Student: What surface does the binder cover? The target is an acylneuraminate cytidylyltransferase family protein from Aminobacterium, or possibly one domain of it, and the design is a 78-residue minibinder.

Target sequence: MNCVAVIPARGGSKGVHRKNMRMLNGRPLVGWTIDAALKSKYITHCVLSTDDDEIAEYGRSWGIDIVVRPSYLAEDTTPTAPVVSHVIESLGTDYQGNYEIVLLQPTSPLRTFRQIDECISETRARRMECAVSLTETDHTPYKTLVEEKGKLLPLMGQEYFEMPRQKLPKTWRINGAIYYVNVALFLKTCKFVNFPFYPYIMGETSSIDIDNEFDLAYAEFLFSQLGKTDD

Starting design: MKLVDLLAELLEKLPEGIKLSVKVIDSEGRHFQFWLDKKKKGRTIKQVKEKNPELGKKKVKKVEVDPENPNIVYVYLE

Backbone model:
């Protein structure tokens, strides 16, 4: 079974200048995701989608294929589905038939190849066509308010504000670290989250998402702890 | 045998319509992946010579075919 890893890495960024090329524990941010993808025993082809020449050259140093995306697919507001559709189109008819896509975002540098392999193997064993990585929420949405036209309203309902935590439903969030989908399903729905999906649970540490300088500093600290117990 | 020579040999022997994932691990544990496709002959070899010349010159220590997927080959370098 062909399993194609898609790593979207645009040159522009918010919060952190040149985020994907920003050094983290001696390696560019995007490099951690490339390394995880290449260590996977299930990923047969790794593709880096970028609009940026420096990121493209970095990807080539790993031997992987580069799909150069047009600038209109590299804007701050560009949804991820069109980017992956562009990769599928670039792969052409040589990938006709049934293969799998694993979307791996560089902003999850602590997601490991073992987690990728575990997610893929468990999803295949259940004969499911879709998996999404999740982590437990740190703040229940049941005690969350939403602002509308200058007013604060309960997101879920006022009746939840006074409930003890033990009586509230357990909640999970999509952490963005792993999306796994059969290509035919993706082409049909244009979505990475399709019900039913296999919920692949990840811990809070491996779920860190890089949005700002603090996230990078925290990731650097976490890597320093791993370096004492891993390669 | 040098990595670039192995890649050329694998490409030459690769049947039409078969694509080969060559996963390369160097002596420091760094991972690389090259994609061989007979229809795109020479592209990967050219890329290795231009973008990974020092890697391409390293000697092959061991070659293993994945036991579950014959289209995956692991190449360990010295």
């Amino acid at each position: 079974m062909n399993c194609v890893a898609v790593i979207p890495a645009r040159g522009g960024s918010k919060g952190v200048h040149r985020k994907n090329m920003r050094m983290l524990n001696g390696r560019p941010l995007v490099g951690w995701t490339i390394d995880a993808a290449l260590k996977s025993k299930y990923i047969t082809h790794c593709v880096l989608s970028t609009d940026d020449d420096e990121i493209a050259e970095y990807g080539r140093s790993w031997g992987i294929d580069i799909v150069v995306r047009p600038s209109y697919l590299a804007e701050d507001t560009t949804p991820t589905a069109p980017v992956v559709s562009h990769v599928i189109e670039s792969l052409g008819t040589d990938y006709q038939g049934n293969y799998e896509i694993v979307l791996l975002q560089p902003t999850s540098p602590l997601r490991t190849f073992r987690q990728i392999d575990e997610c893929i193997s468990e999803t295949r064993a259940r004969r499911m066509e879709c998996a999404v990585s999740l982590t437990e929420t740190d703040h229940t949405p049941y005690k969350t308010l939403v602002e509308e036209k200058g007013k604060l309203l309960p997101l879920m309902g006022q009746e939840y504000f006074e409930m003890p935590r033990q009586k509230l439903p357990k909640t999970w969030r999509i952490n963005g670290a792993i999306y796994y989908v059969n290509v035919a399903l993706f082409l049909k729905t244009c979505k990475f989250v399709n019900f039913p999906f296999y919920p692949y649970i990840m811990g809070e540490t491996s779920s860190i998402d890089i949005d700002n300088e603090f996230d990078l500093a925290y990731a650097e600290f976490l890597f320093s702890q791993l370096g004492k117990t891993d390669d | 045998m040098k990595l670039v020579d192995l890649l050329a040999e694998l490409l030459e022997k690769l049947p039409e319509g078969i694509k080969l994932s060559v996963k390369v691990i160097d002596s420091e544990g760094r991972h690389f992946q090259f994609w061989l496709d007979k229809k795109k002959k020479g592209r990967t070899i050219k890329q290795v010579k231009e973008k990974n010349p020092e890697l391409g010159k390293k000697k092959v220590k061991k070659v293993e075919v994945d036991p579950e997927n014959p289209n995956i080959v692991y190449v360990y370098l010295e």

Tutor: It covers the target's strand residues His45 and Cys46, helix residues including Leu38, Glu57 and Trp62, and loops bearing Thr44 and Asp94. All structures and outcomes here are computed rather than measured.

Student: The first variant mutates the binder with W35F and K40R. What do the old residues do?

Tutor: Trp35, on the second strand, rests against the target's Thr44, His45 and Tyr95, while Lys40, in a loop, forms a salt bridge with its Asp94. The variant ranks better and becomes the best design so far. Phe35 keeps only His45, and Arg40 pairs with the target's Asp65 instead. Binder Lys19 gains contact with target Tyr95, while binder Gln33 loses its hydrogen bond to target Thr44. The new salt bridge may help, but neither mutation is tested alone.

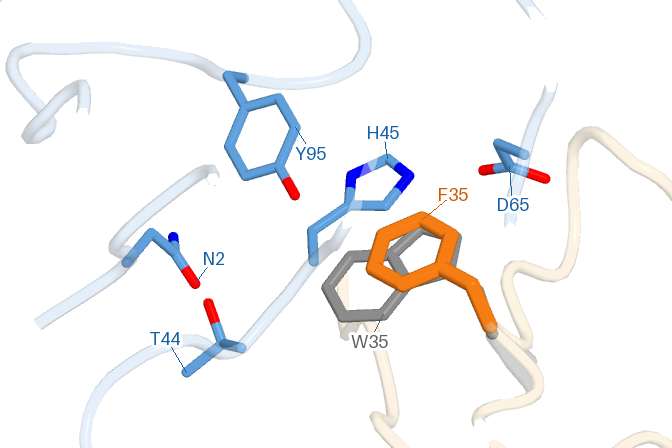
W35F near target Thr44, His45 and Tyr95, with the old side chain gray, the new one orange and target residues blue. Only one of the repeated predictions is pictured each time, with dashes for its possible hydrogen bonds; the text counts only contacts that most of the models share.

Student: Building on that, what about F32I with R40E? Phe32, on the second strand, lies against the target's Trp62, and Arg40 pairs with its Asp65.

Tutor: Predicted binding is far weaker, and the binder cannot be placed reliably. Glutamate would probably repel Asp65, and isoleucine offers Trp62 no aromatic partner.

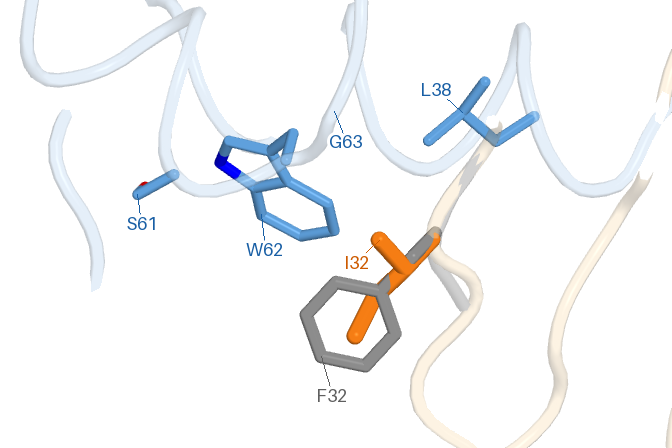
F32I near target Leu38, Ser61 and Trp62.

Student: And S21T with R40H? Ser21, on the first strand, touches the target's Thr44 and hydrogen-bonds to its backbone; Arg40 has its salt bridge.

Tutor: This ranks far worse. Thr21 preserves both contacts, but His40 only grazes the target's Asp94, and binder Gln33 loses its bond to the target's Cys46 backbone. Histidine, shorter and mostly uncharged, is plausibly a poor substitute for arginine.

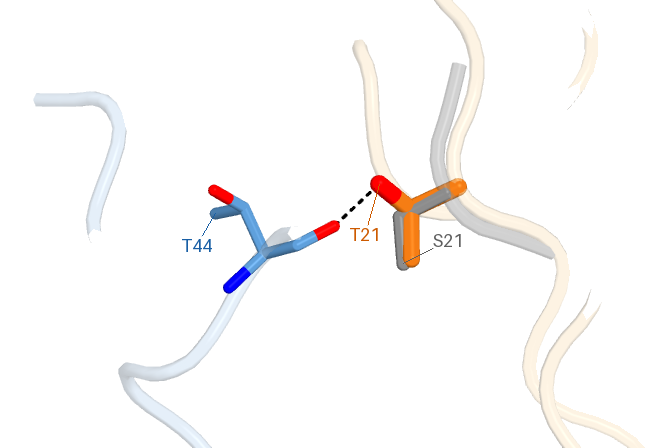
S21T beside target Thr44.

Student: How do R40K and N52H fare? Arg40 reaches target Asp65, and Asn52, in a loop, hydrogen-bonds to the target backbone at Arg60 and Ser61.

Tutor: They are far inferior by the score, with no dependable binding arrangement. The starting design accommodates Lys40, so I suspect the histidine ring fits poorly where the small amide sits, though both changes may matter.

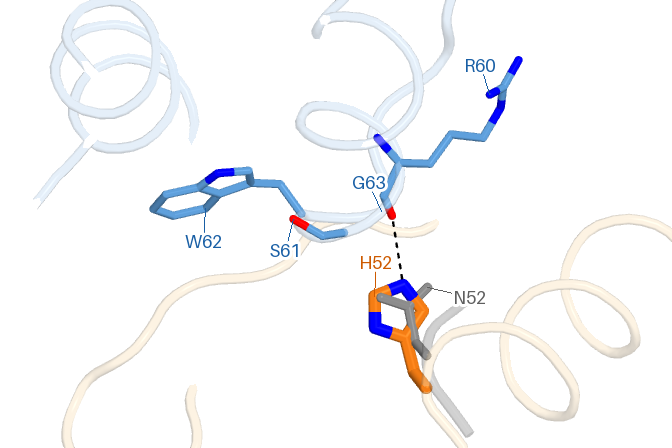
N52H near target Arg60, Ser61 and Trp62.

Student: Next come F35W and Q47F. Phe35 contacts the target's His45, and Gln47, on the second helix, brushes its Arg60, Gly63 and Ile64.

Tutor: The predicted effect is strongly negative, and the binder's position becomes uncertain. Both mutations add bulk. Since Trp35 fits in the starting design, crowding by Phe47 is one possible cause.

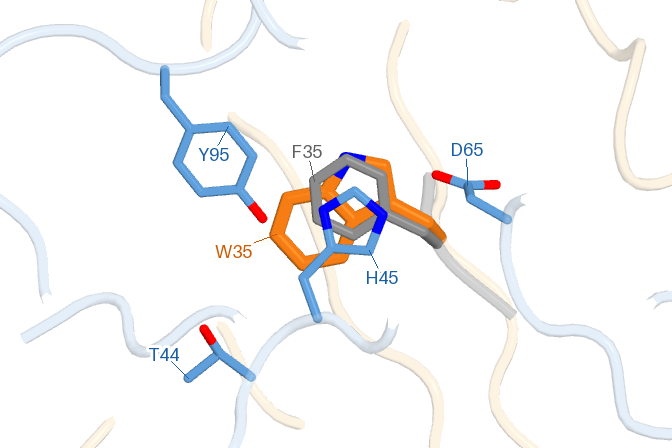
F35W near target Thr44, His45 and Tyr95.

Student: What do Q33R and F34Y replace?

Tutor: Both sit on the second strand. Gln33 touches the target's Leu38, bonds to its Cys46 backbone, and makes backbone-to-backbone hydrogen bonds with its Trp62 and Ile64. Phe34 lies over target Gly63. The variant ranks far worse, and no trustworthy complex emerges. A long, charged side chain or an added hydroxyl may not fit where the backbones come so close.

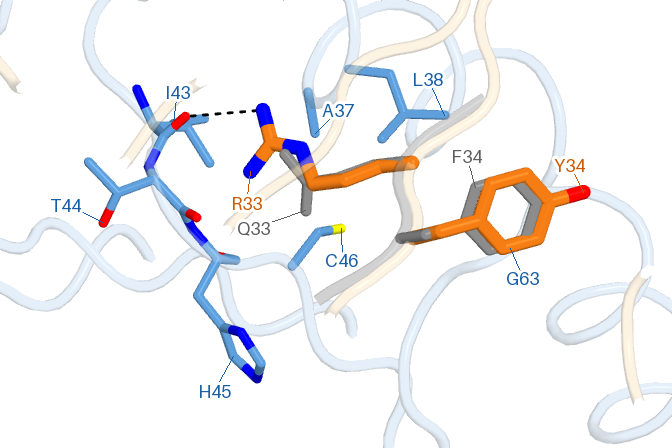
Q33R and F34Y near target Leu38, Cys46 and Gly63.

Student: Consider K23R with F34L. Lys23, on the first strand, hydrogen-bonds to the target backbone at Ser40 and Ile43, and Phe34 covers target Gly63.

Tutor: Predicted binding is much weaker, with no clear placement. Lysine's compact charged tip can sit among several backbone carbonyls, which arginine's broad, flat end may not manage. Leucine may also cover the glycine less well than a ring.

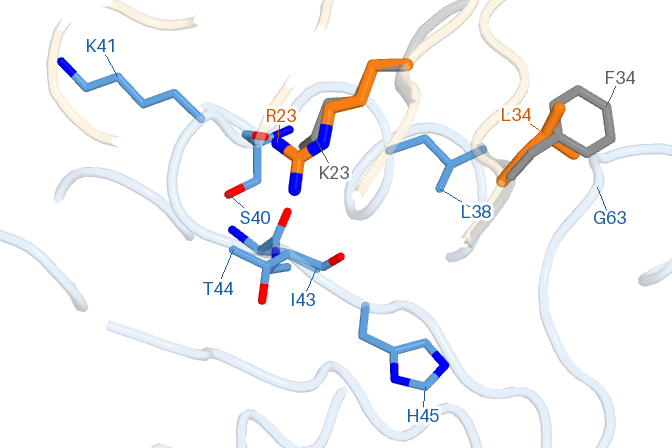
K23R and F34L near target Ser40, Ile43 and Gly63, with the variant overlaid on the earlier design's pose.

Student: What about Q33H with K51R? Gln33 has the contacts you described, and Lys51, on the second helix, touches the target's Arg60 and forms a salt bridge with its Glu57.

Tutor: The pair is predicted to be strongly deleterious. His33 keeps Leu38 and the backbone pairing and adds contact with the target's Thr44 and His45, but trades the Cys46 hydrogen bond for one to Thr44. Arg51 keeps the salt bridge yet brings its charge close to Arg60. The lost bond or the repulsion could be responsible.

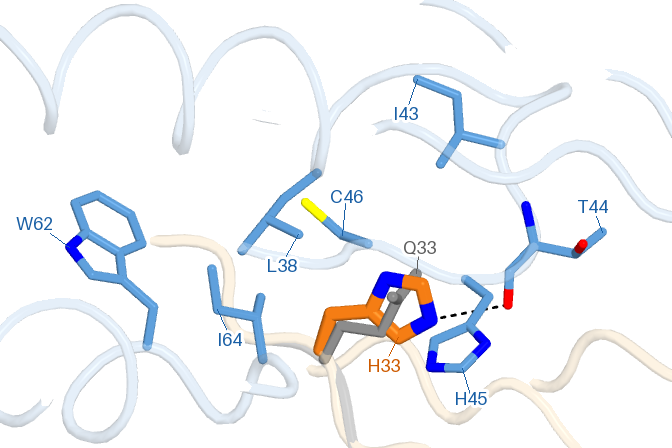
Q33H near target Leu38, Thr44, His45 and Cys46.

Student: On the fourth strand, Ile72 rests against the target's Thr44 and Tyr74 skims its Lys41. What happens with I72F and Y74I?

Tutor: They rank far worse. Phe72 still meets Thr44, while Ile74 has no lasting target contact. Binder Gln33 regains its bond to Thr44, but binder Ser21 packs less against that residue, and binder Lys19 and Lys23 lose their bonds to target Asp94 and Ile43, respectively. Perhaps the reshaped strand nudges its neighbours out of position.

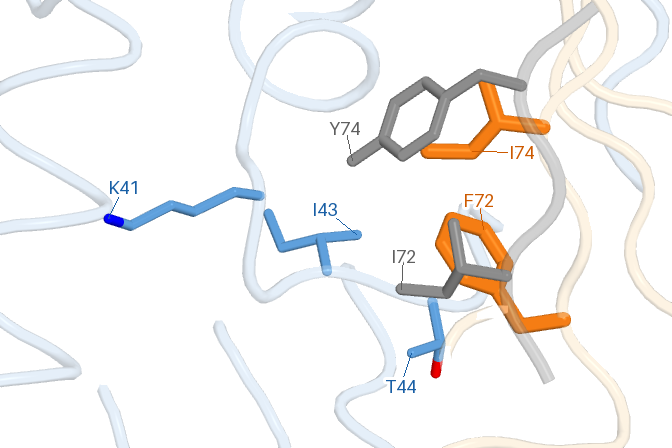
I72F and Y74I near target Lys41, Ile43 and Thr44.

Student: And K19A with S21Q? Lys19, in a loop, touches the target's Asp94 and Tyr95 and bonds to the Asp94 backbone; Ser21 bonds to target Thr44.

Tutor: The predicted effect is sharply negative, leaving the pose unresolved. Alanine lacks lysine's reach, and glutamine may be too long for serine's close-range hydrogen bond.

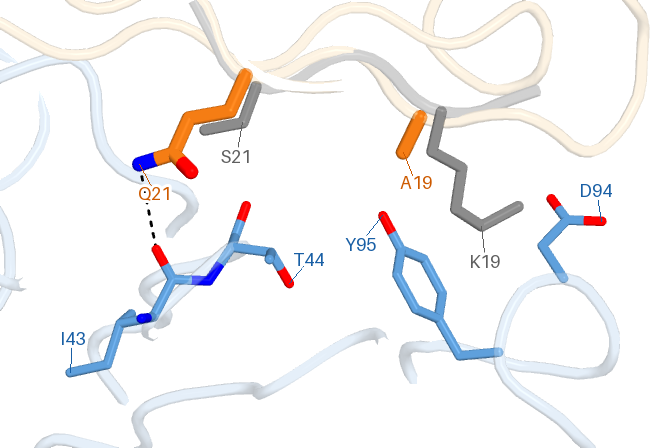
K19A and S21Q near target Thr44, Asp94 and Tyr95.

Student: Suppose we take N52D and Y74D. Asn52 bonds to the target backbone at Arg60 and Ser61, and Tyr74 lightly touches target Lys41.

Tutor: That variant is far inferior by the score and has no reliable pose. Aspartate cannot donate hydrogen bonds to backbone carbonyls as asparagine can. Losing the tyrosine could also unsettle the binder's sheet.

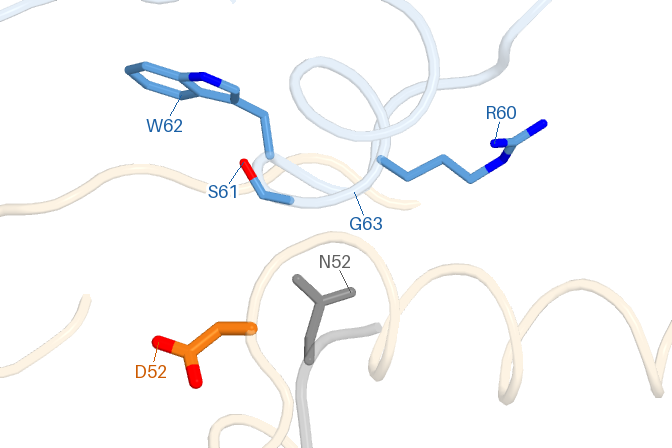
N52D near target Arg60 and Ser61, with the variant overlaid on the earlier design's pose.

Student: What if N52D accompanies I72V, changing those same backbone bonds and Ile72's contact with target Thr44?

Tutor: Predicted binding is again far weaker, with the binder's placement in doubt. The shared aspartate is the natural suspect, although the shorter valine might also loosen the packing.

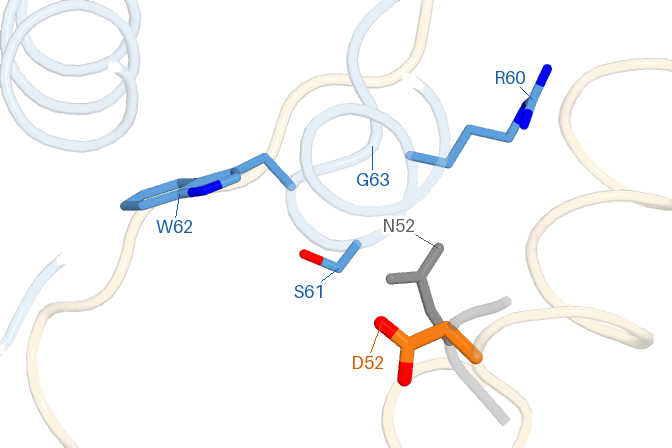
N52D near target Arg60, Ser61 and Gly63.

Student: Then K23Q with F32V? Lys23 bonds to the target backbone at Ser40 and Ile43, and Phe32 meets target Trp62.

Tutor: It ranks much worse, and no convincing complex forms. Glutamine lacks lysine's charge and reach, and valine probably leaves much of the tryptophan uncovered.

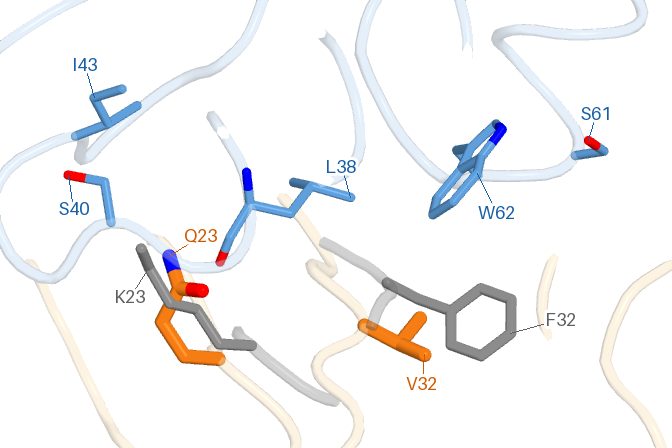
K23Q and F32V near target Ser40, Ile43 and Trp62.

Student: How about D37N and Q47I? Asp37, in a loop, sits near the like-charged target Asp94, and Gln47 brushes target Arg60, Gly63 and Ile64.

Tutor: Together they are predicted to be highly deleterious. Asn37 hydrogen-bonds to Asp94, binder Lys39 bonds to target Thr93, and binder Gln33 bonds to target Thr44, while Ile47 makes no persistent target contact. These mostly favorable changes don't explain the result.

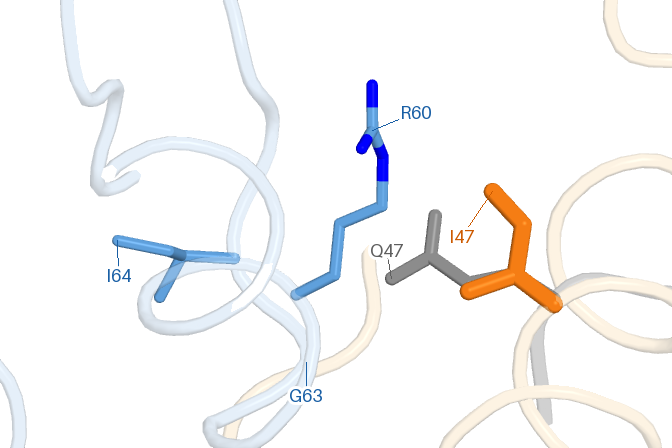
Q47I near target Arg60, Gly63 and Ile64.

Student: What of K23Y with K39H? Lys23 has its bonds to target Ser40 and Ile43, and the binder's loop residue Lys39 just grazes target Thr93 and Asp94.

Tutor: The predicted effect is heavily negative, and the pose cannot be trusted. Tyrosine is bulky and uncharged, so it probably cannot reproduce Lys23's backbone bonds. His39 may contribute too.

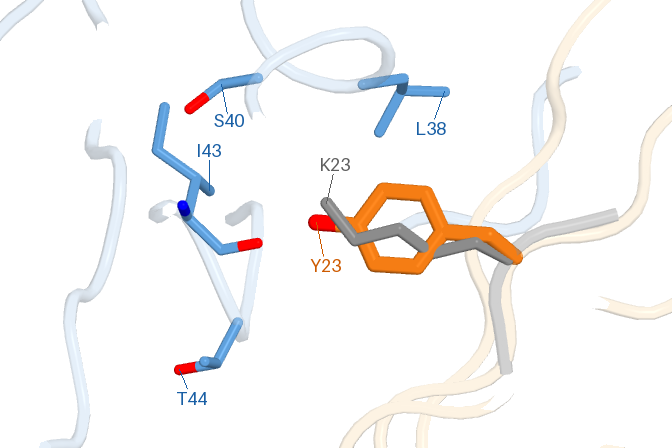
K23Y near target Leu38, Ser40 and Ile43, with the variant overlaid on the earlier design's pose.

Student: And H31Y with R43K? His31, on the second strand, lies against the target's Leu38 and Lys39, while Arg43, on the second helix, has no regular target contact.

Tutor: This is superior by the score and becomes the best design so far. Tyr31 keeps both contacts, Lys43 still has none, and binder Arg30 now leans on the target's Trp62. The larger ring may cover the leucine and the lysine's hydrocarbon stem better, but an indirect effect of Lys43 remains possible.

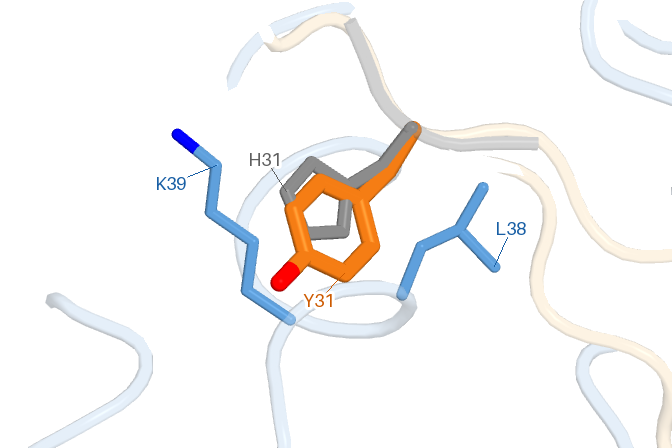
H31Y beside target Leu38 and Lys39.

Student: From there, what do K23L and R30I do? Lys23 now bonds to the target backbone at Leu38, Ser40 and Ile43, and Arg30, on the second strand, touches target Trp62.

Tutor: They rank far worse, with no well-defined pose. Leucine's side chain cannot hydrogen-bond, and isoleucine may fall short of Trp62. Every replacement of Lys23 fares badly, which suggests it matters, though each comes with another mutation.

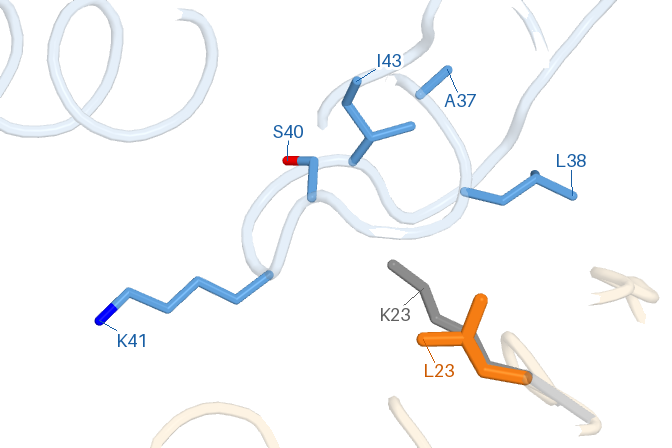
K23L near target Leu38, Ser40 and Ile43, with the variant overlaid on the earlier design's pose.

Student: What about K39R with R40K? Binder Lys39 is in slight contact with target Asp94, and Arg40 pairs with target Asp65.

Tutor: Predicted binding is weaker. Arg39 gains a salt bridge with Asp94, but Lys40 holds no stable target contact. The Asp65 pairing seems the more valuable, perhaps depending on arginine's longer reach.

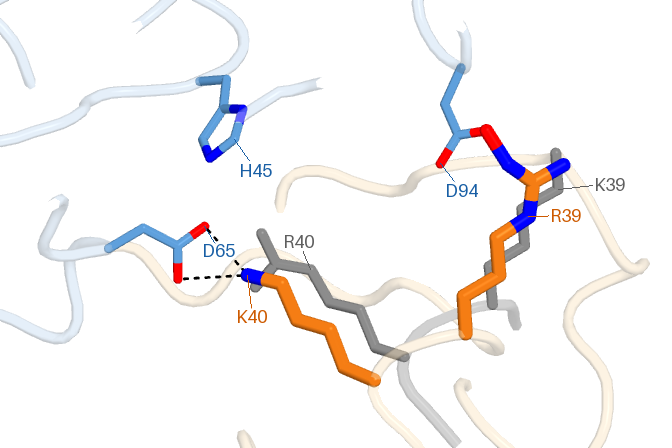
K39R and R40K near target His45, Asp65 and Asp94.

Student: Which design is best overall?

Tutor: The one carrying H31Y, W35F, K40R and R43K. It ranks far better than the start, and its interface is predicted with confidence.

Final design: MKLVDLLAELLEKLPEGIKLSVKVIDSEGRYFQFFLDKKRKGKTIKQVKEKNPELGKKKVKKVEVDPENPNIVYVYLE

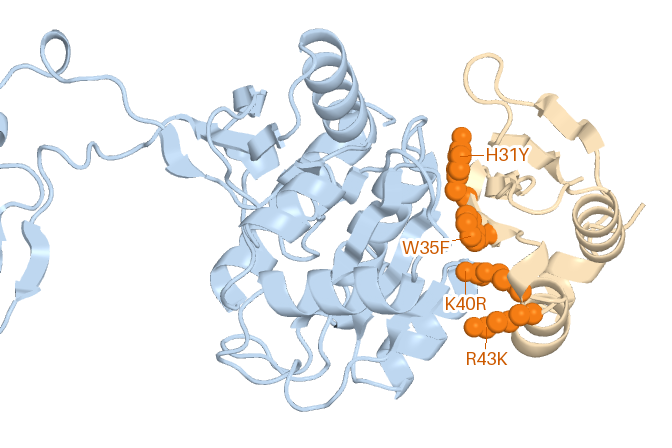
The whole final complex, with the target pale blue, the binder pale orange and side chains that differ from the start as orange spheres.

Student: So what does this target want from a binder?

Tutor: The predictions favor a closely fitted strand, with binder Gln33 bonding to the target backbone at Cys46 and Trp62. Around it they favor aromatic rings: Tyr31 against target Leu38 and Lys39, Phe32 against Trp62, Phe34 over Gly63 and Phe35 against His45. Binder Ile72 adds nonpolar contact with target Thr44.

They also favor hydrogen-bonding side chains of the right length for the exposed target backbone, namely binder Lys19, Ser21, Lys23 and Asn52, and positive partners for the target's acids, Arg40 for Asp65 and Lys51 for Glu57.

They disfavor replacing binder Lys23, Phe32, Gln33, Phe34 or Gln47, and putting an acid or histidine at binder position 40 or 52. Because the mutations come in pairs, each preference is an inference, and even similar side chains or extra contacts can accompany much weaker predicted binding.